Antibody Fv variants against a KfrA domain

The target was a KfrA N-terminal DNA-binding domain-containing protein from Burkholderiaceae.

Target sequence: MSAANTDTLARMRSALDQHTGGSLPAAELVKSWREAASALTLPPVFGQAMEELLRRLEMSAVFAQDSCSFSSTAVTDQLKRWLDKAATV

Starting Fv, numbered sequentially along each chain: VH: QVQLVQSGAEVKKPGASVKVSCKASGYTFTRHIMHWVRQAPGQGLEWMGRIIPIFGITKYAPRLQDRVTMTRDTSTSTVYMELSSLRSEDTAVYYCARDFGFSLDYWGQGTTVTVSS VL: DVVMTQSPLSLPVTLGQPASISCKSSQSLKYRDRFSSLNWFQQRPGQSPRRLIYEVSKRASGVPDRFSGSGSGTDFTLKISRVEAEDVGVYYCMQRLVTQATFGQGTRLEIK

Structure prediction before any mutation:
């Protein structure tokens, strides 16, 4: 477990919590995570998984704009899992 | 010392399903993406999809996405590919291949699936 | 989809002579300004594909130095400086810049 990763992962979790709590738009969450991820030292597979999840979140936000149906609960649950796994590296 | 060992050949009837396994060894299973690629007799290579084993996140070729499911078991370092509603055109050799660095560096030995009436 | 187009599709070669296979992609394979996701595979009769070249020109472990790759952007070439009998098989280019890997049609190399 890297001390440098700990601070960055904490900021990413805070942004995710703000998003799920309704105070941070999806676009800002995505931007925040992409910027923070450049400071992480993790196996490359983590970055690949994160980008897939963020793209799904972006697609979800665009879709919600066009209809009343939305929810990226499955994606945000996977982002939480991503953080949990990253913290154990 | 990286090895990908696949399950044995299968003969299936149209409309059935097949599940092929790929057991990985010689590396940290959860650190690499796994792809599935198939090859019909006398034909080229067709990408089917991939799974990210640590998270179980999948993406499938659009042509197959309504019939293919990929799963994994991290405790046995094994990935699975299941193809449903089989047709004669699904007759092929099915390969798993490990992702590294935007490439496919190691391939399984292949699993022949024959779909015939 | 990123389309990969190989030529020739059939390549009869005399033992000891050079061989060259072209691969063209429908879009640039550059990953940022770092590398290009262009790979070459060899499939000998009855065998799984084996990686020969990655990142355009890097030889995989155990691949003889008679194999070389070159190219940039959308145009790539695999060369075999002197063809040996064991080189018989089908050669595929592949990109994995995007999640969906795509392959060229394959080039069948035969000794004539």
């Amino acid at each position: 477990m890297s001390a440098a990763n700990t601070d960055t992962l904490a900021r990413m979790r805070s942004a995710l919590d703000q998003h799920t709590g309704g105070s941070l738009p999806a676009a800002e969450l995505v931007k925040s995570w992409r910027e923070a991820a450049s400071a992480l030292t993790l196996p490359p597979v983590f970055g690949q998984a994160m980008e897939e999840l963020l793209r799904r979140l972006e697609m979800s936000a665009v879709f919600a704009q066009d209809s009343c149906s939305f929810s990226s609960t499955a994606v945000t649950d996977q982002l939480k899992r991503w953080l949990d796994k990253a913290a154990t590296v | 010392q990286v090895q990908l060992v696949q399950s044995g050949a299968e003969v299936k009837k149209p409309g059935a399903s097949v599940k092929v396994s790929c057991k990985a060894s010689g590396y940290t299973f959860t650190r690499h993406i796994m792809h599935w690629v198939r090859q019909a007799p006398g034909q080229g290579l067709e990408w089917m999809g991939r799974i990210i084993p640590i998270f179980g996140i999948t993406k499938y070729a659009p042509r197959l996405q309504d019939r293919v499911t990929m799963t994994r078991d991290t405790s046995t370092s094994t990935v699975y590919m299941e193809l449903s509603s089989l047709r004669s055109e699904d007759t092929a050799v099915y390969y798993c291949a490990r992702d590294f660095g935007f490439s496919l560096d190691y391939w399984g030995q292949g699993t022949t699936v024959t779909v015939s009436s | 989809d990123v389309v990969m187009t190989q030529s020739p599709l059939s390549l009869p070669v005399t033992l000891g002579q050079p061989a060259s296979i072209s691969c063209k992609s429908s879009q640039s394979l550059k990953y940022r300004d770092r590398f290009s996701s262009l790979n070459w595979f060899q499939q000998r009769p009855g065998q799984s594909p084996r990686r020969l070249i990655y990142e355009v020109s890097k030889r995989a472990s155990g691949v003889p130095d008679r194999f070389s790759g070159s190219g940039s952007g959308t145009d790539f070439t695999l060369k075999i400086s002197r063809v040996e009998a064991e080189d018989v098989g089908v050669y595929y280019c592949m990109q994995r810049l995007v999640t969906q890997a795509t392959f060229g049609q394959g080039t069948r190399l035969e000794i004539k």

All structures and effects on binding were predicted by computation, and none was measured.

In trial 1, the model said heavy-chain I52->N + heavy-chain F55->M + light-chain R96->L greatly weakened the interface, so the starting design remained the template. Heavy-chain I52 had rested on target A49, and F55 on target F46, A49, W82 and K85. The variant could not be placed reliably, but a polar amide and a missing ring probably suited this hydrophobic patch poorly.

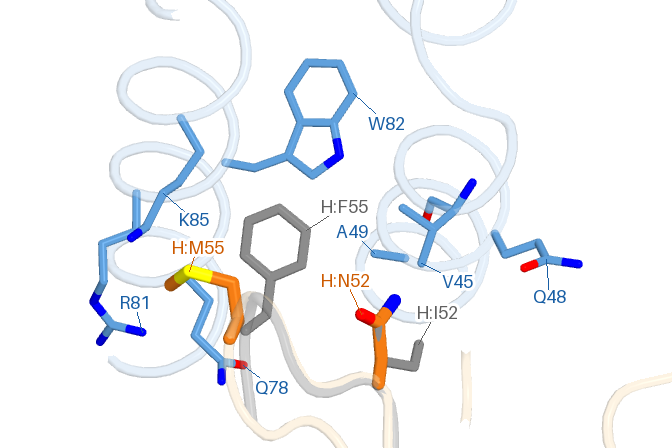
Heavy-chain I52->N + F55->M on the template's pose, with old side chains gray, new ones orange, and target residues, including A49 and W82, blue. In every panel, a dashed line is a polar contact in that particular model; the text follows the consensus of the predictions, so the two can differ.

In trial 2, the binder bearing heavy-chain T30->I + I33->N + F55->K was predicted to fall far short of the template. Its pose was uncertain. Heavy-chain T30 had only grazed target V45, while I33 had packed against target Q48. A lysine in place of the ring, near target R81 and K85, may have added charge repulsion to lost packing.

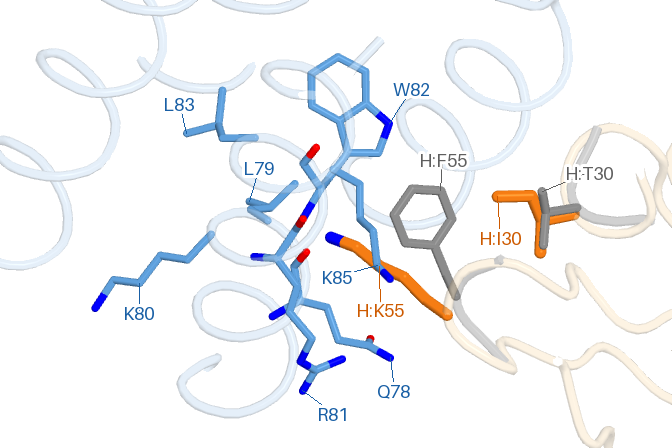
Heavy-chain T30->I + F55->K on the template's pose, with target R81, W82 and K85.

According to the model, heavy-chain I57->M + light-chain V98->L greatly increased binding in trial 3, and this variant became the template. The pose shifted, and heavy-chain residue 57 moved from target E52 and L53 to Q78 and R81, a reach that flexible methionine may have eased. Light-chain L98 brushed target R55 and M59, where valine had made no lasting contact. Heavy-chain D99 and the G101 backbone gained hydrogen bonds to target Q48, while the heavy-chain T58 backbone lost one to target R56. Neither substitution could be credited alone.

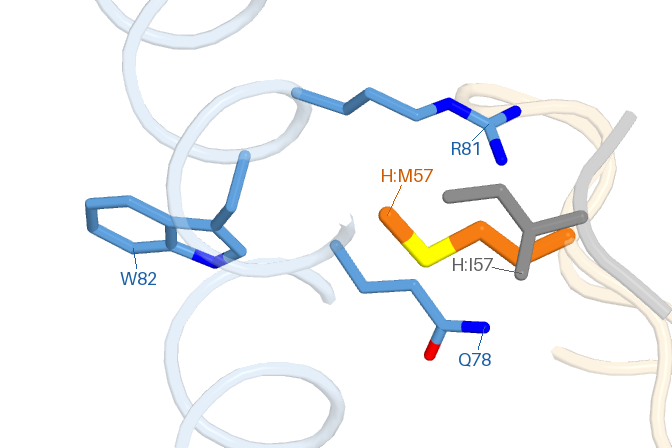
Heavy-chain I57->M beside target Q78, R81 and W82, with the old binder laid onto the new pose.

With heavy-chain F55->W + M57->T in trial 4, predicted affinity dropped sharply. No dependable pose emerged. Tryptophan may have been too bulky for the site at target F46 and W82, and threonine too short to reach target Q78 and R81.

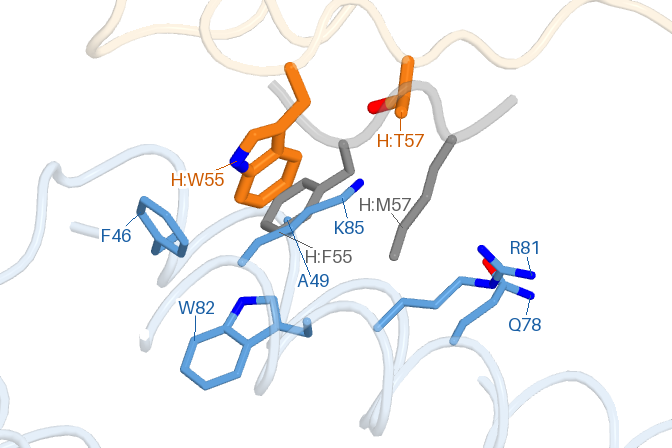
Heavy-chain F55->W + M57->T with target F46, Q78, R81 and W82.

In trial 5, the model said heavy-chain R31->S left the interface about as strong, and the template was kept. Arginine had packed against target P43, whereas serine only skimmed target V45, so the arginine's contact seemed to contribute little.

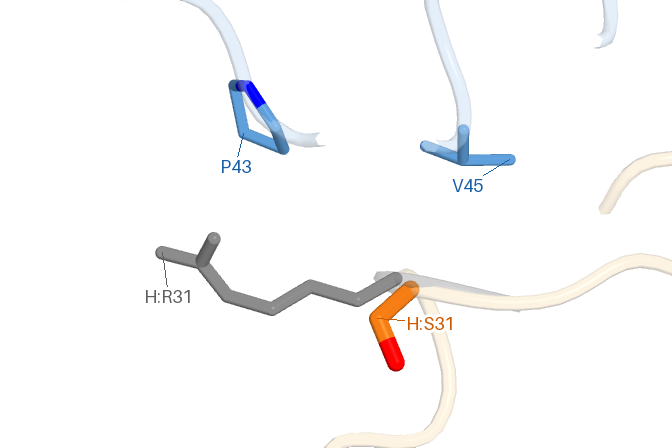
Heavy-chain R31->S near target P43 and V45.

The binder bearing heavy-chain D99->H + light-chain R96->N, in trial 6, was predicted to perform like the template and was not adopted. Histidine kept the hydrogen bond to target Q48, while asparagine gave up a salt bridge to target E52. The pose shifted, bringing heavy-chain M57 onto target A49 and E52. Either the salt bridge mattered little or the other changes compensated.

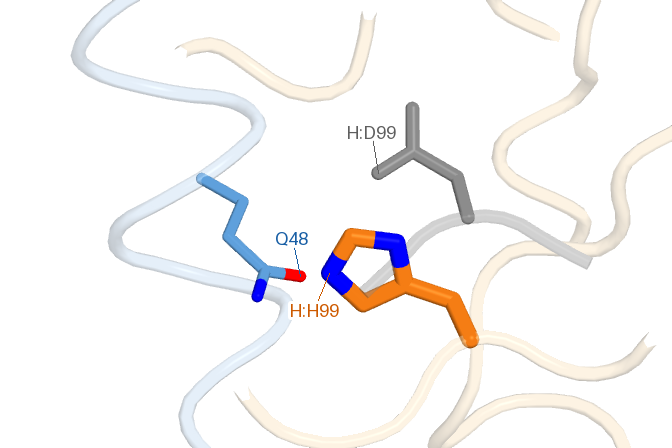
Heavy-chain D99->H beside target Q48.

In trial 7, heavy-chain M57->I + G101->D decreased modelled binding. In a shifted pose, isoleucine lay against target L53 instead of Q78 and R81, and heavy-chain residues 99 and 101 lost their hydrogen bonds to target Q48. This fitted a preference for methionine, although the aspartate could equally have been responsible.

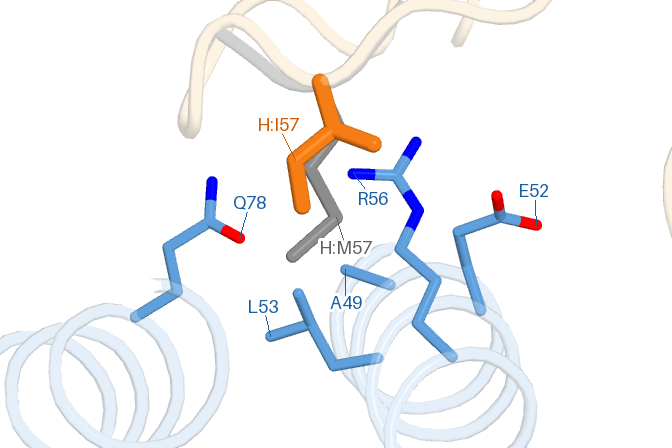
Heavy-chain M57->I near target E52, L53 and Q78, with the old binder laid onto the new pose.

When trial 8 made heavy-chain R31->W + heavy-chain F55->A + light-chain Y31->D, predicted affinity fell steeply. The model found no convincing placement. Alanine removed the ring that had met target F46 and W82, and aspartate replaced a tyrosine that had hydrogen-bonded to target R34 and E58. Either loss could have been costly.

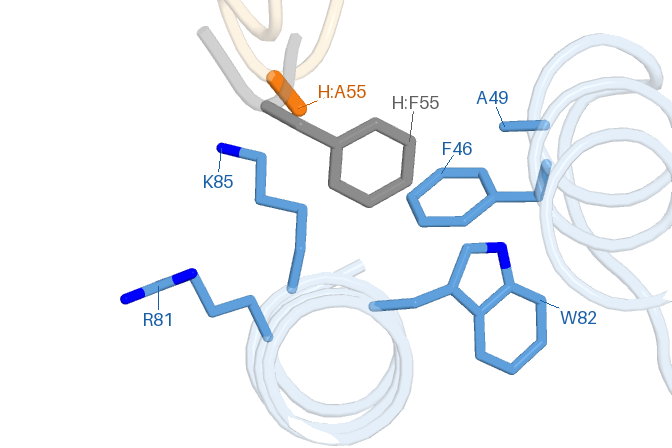
Heavy-chain F55->A with target F46, A49, W82 and K85.

In trial 9, the model said heavy-chain R31->Y + G56->E + F102->L strengthened the interface, and all three were carried forward. Tyrosine kept the packing on target P43, and glutamate made no stable contact. Leucine touched target Q48 alone, where phenylalanine had also covered E51, E52 and R55. The pose shifted, and heavy-chain M57 settled on target A49, E52 and L53. The smaller leucine may have allowed better seating, but the contacts did not single out a cause.

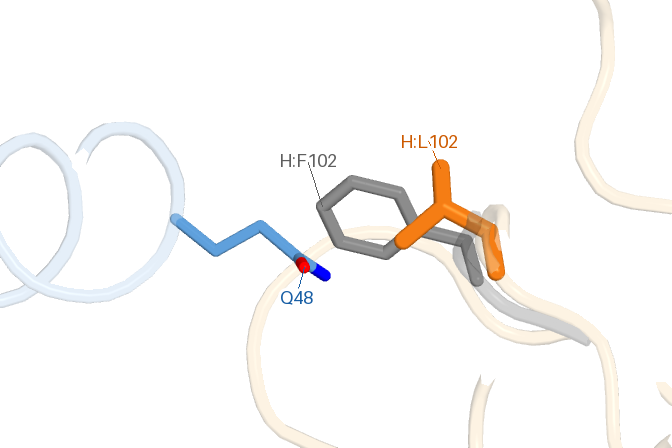
Heavy-chain F102->L beside target Q48, with the old binder laid onto the new pose.

In trial 10, the binder bearing heavy-chain Y31->F + F55->Q was predicted to underperform the template by a wide margin. The new phenylalanine still met target P43 and added F46. Glutamine hydrogen-bonded to the backbone of target Q78 and W82, but lacked the ring's packing on target F46 and A49. Polar bonds apparently could not replace that hydrophobic contact.

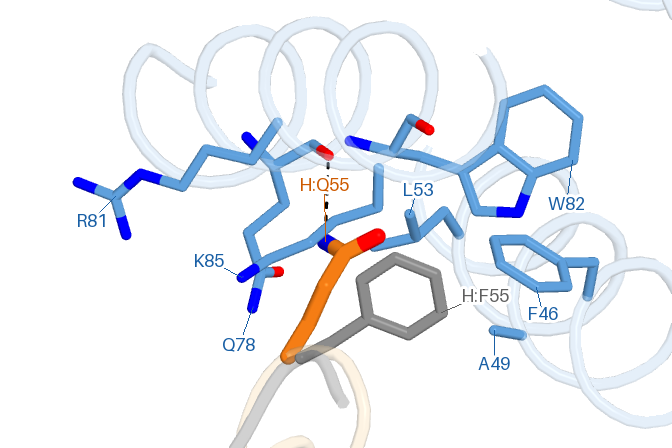
Heavy-chain F55->Q among target F46, A49, Q78 and W82.

According to the model, light-chain Y31->R increased binding in trial 11, and it joined the template. Tyrosine had packed against and hydrogen-bonded to target E51, while arginine held no contact, so the benefit was probably indirect. Light-chain F35 gained packing on target Q48 and E51, and light-chain L98 on target Q48. Light-chain R32 moved away from the like charge of target R34, though it also lost a salt bridge to target E51.

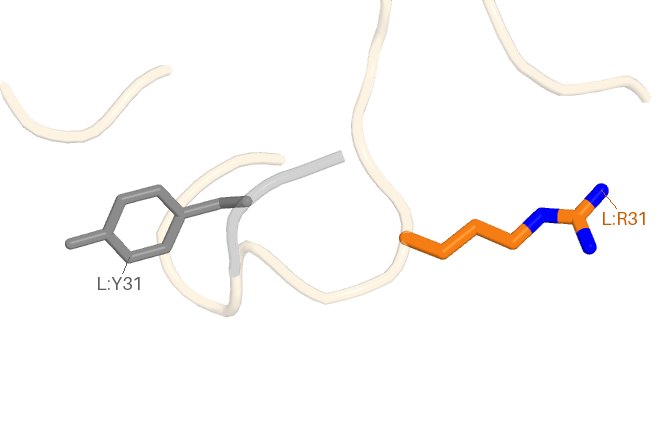
Light-chain Y31->R, with the old binder laid onto the new pose and no target residue near enough to draw.

With heavy-chain I33->H + heavy-chain M57->H + light-chain L98->D in trial 12, expected affinity plunged. The pose was unresolved. All three replaced hydrophobic side chains that had packed on the target: isoleucine at target V45, methionine around target L53, and leucine across target Q48, E51, E52 and R55. Those glutamates would probably repel an aspartate.

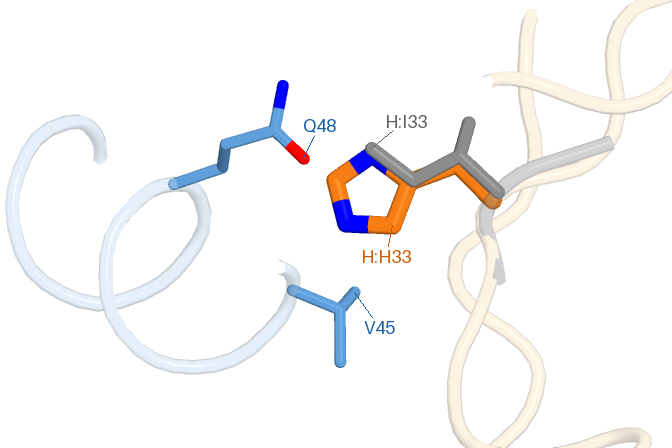
Heavy-chain I33->H on the template's pose, near target V45 and Q48.

In trial 13, the model said heavy-chain Y31->M + light-chain F35->Q weakened the interface. Methionine retained target P43 and added F46, but glutamine lost the ring's contacts with target Q48 and E51, and heavy-chain I33 came off target V45. Since heavy-chain position 31 had tolerated serine earlier, the light-chain substitution seemed the likelier cause.

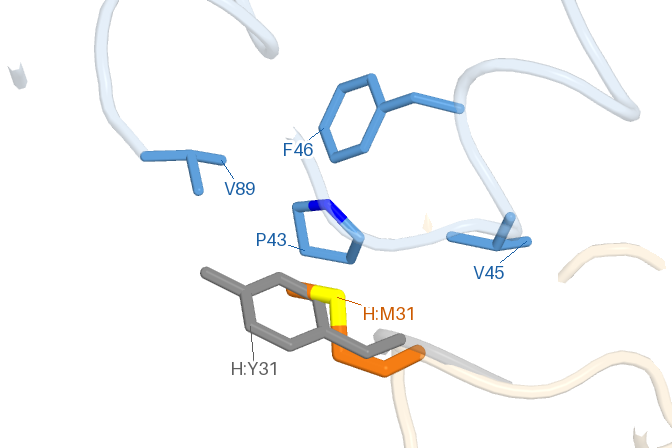
Heavy-chain Y31->M near target P43, V45 and F46.

The binder bearing heavy-chain F100->G + heavy-chain G101->K + light-chain F35->Y, in trial 14, roughly matched the template in the prediction and was set aside. Neither heavy-chain position engaged the target before or after. Tyrosine preserved the packing on target Q48 and E51 and added G47, suggesting that either ring could serve.

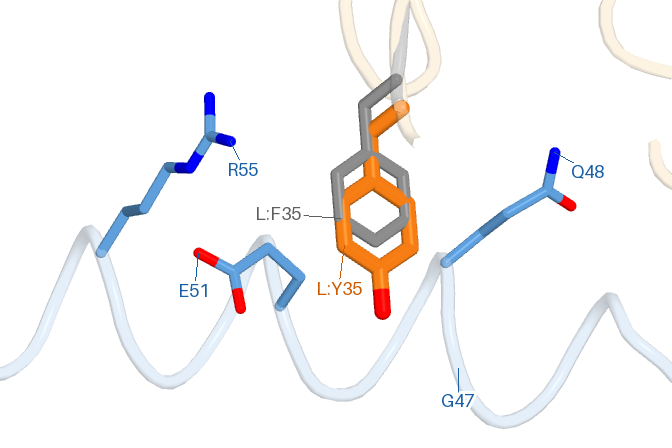
Light-chain F35->Y with target G47, Q48 and E51.

In trial 15, light-chain D33->Q left modelled binding essentially unaffected, and the template stood. Aspartate had only grazed target R55 and glutamine made no lasting contact, so this peripheral charge appeared dispensable.

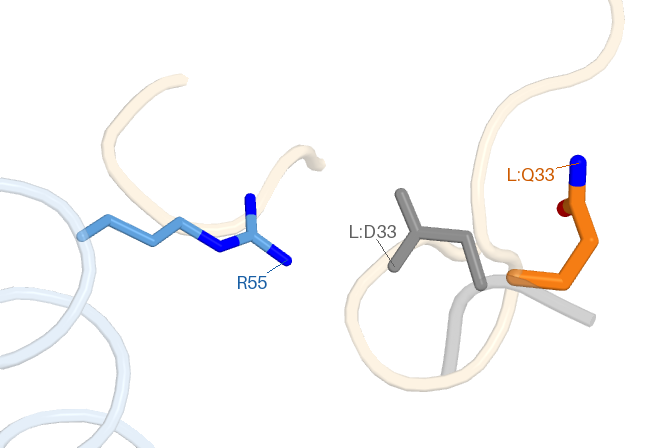
Light-chain D33->Q near target R55.

When trial 16 made light-chain R31->Y + R32->L, predicted affinity was preserved, and the template was retained. Neither position held the target before or after. Arginine at light-chain 31 was therefore not essential here. Its earlier benefit may have come from moving light-chain R32 away from target R34, a repulsion that leucine would also avoid.

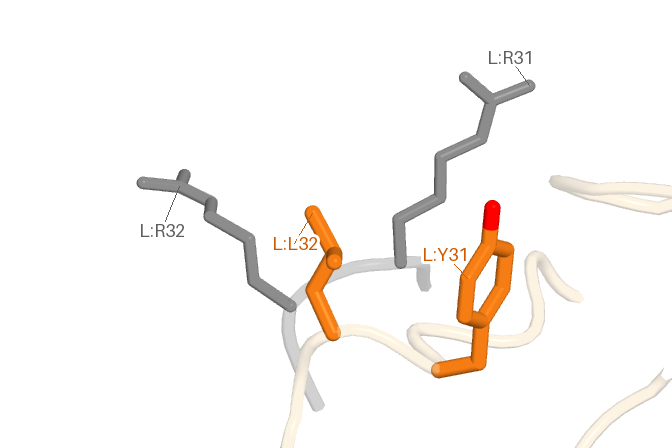
Light-chain R31->Y + R32->L, with no target residue near enough to draw.

In trial 17, the model said light-chain L98->Q weakened the interface. Leucine had lain across target Q48, E51, E52 and R55, whereas glutamine merely brushed R55. Heavy-chain I33 also lost target V45, and light-chain F35 lost target Q48. This lone substitution isolated the leucine's value, which probably came from covering the aliphatic stems of those polar side chains.

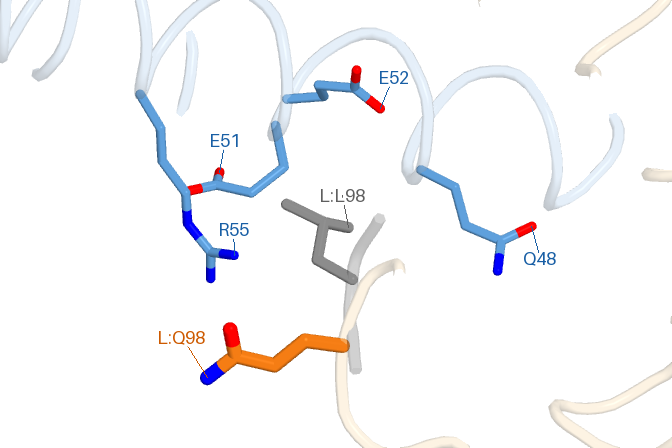
Light-chain L98->Q with target Q48, E51, E52 and R55.

In trial 18, the binder bearing light-chain D33->R + L98->V was predicted to underperform the template. Neither new residue kept contact with the target, and light-chain F35 and T99 lost their packing too. Valine was probably too short for the leucine's site, although an arginine near target R55 may have contributed.

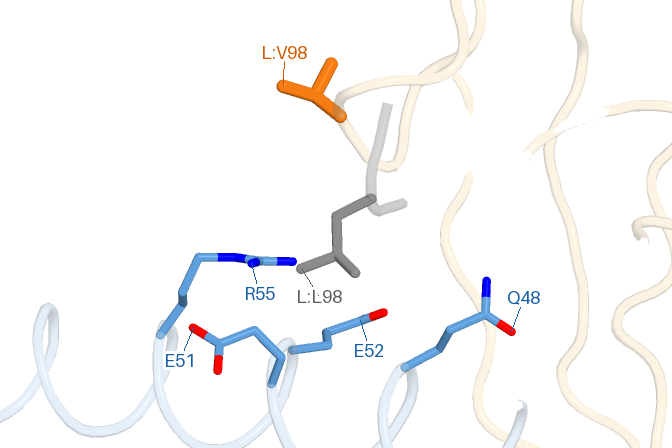
Light-chain L98->V with target Q48, E51, E52 and R55.

The best design overall was the template from trial 11, with a confidently modelled interface and predicted binding far better than the start's. It carried heavy-chain R31->Y + G56->E + I57->M + F102->L and light-chain Y31->R + V98->L.

Final sequence: VH: QVQLVQSGAEVKKPGASVKVSCKASGYTFTYHIMHWVRQAPGQGLEWMGRIIPIFEMTKYAPRLQDRVTMTRDTSTSTVYMELSSLRSEDTAVYYCARDFGLSLDYWGQGTTVTVSS VL: DVVMTQSPLSLPVTLGQPASISCKSSQSLKRRDRFSSLNWFQQRPGQSPRRLIYEVSKRASGVPDRFSGSGSGTDFTLKISRVEAEDVGVYYCMQRLLTQATFGQGTRLEIK

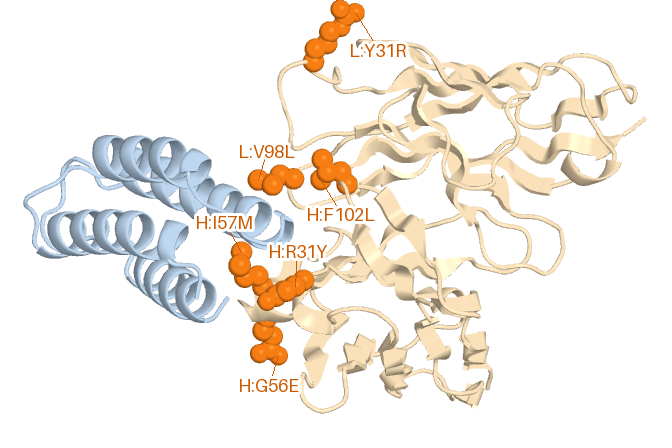
The whole final complex, with the target pale blue, the binder pale orange, and side chains that differ from the start as orange spheres.

Against this target, the predictions favored phenylalanine at heavy-chain 55, set against target F46, A49, W82 and K85 and flanked by heavy-chain I52 and I54. Every variant replacing it fared far worse, though each also carried other substitutions. They also favored a flexible hydrophobe such as methionine at heavy-chain 57, leucine at light-chain 98 and an aromatic ring at light-chain 35, together covering the target helix from Q48 to R55. In the best model, heavy-chain R50 paired with target E52 and heavy-chain I33 packed on target V45, while heavy-chain 31 and light-chain 31 to 33 appeared to allow some variety. The predictions argued against shortening the central hydrophobic side chains or making them polar and, more tentatively, against positive charge near target R34, R81 and K85 or negative charge near target E51 and E52.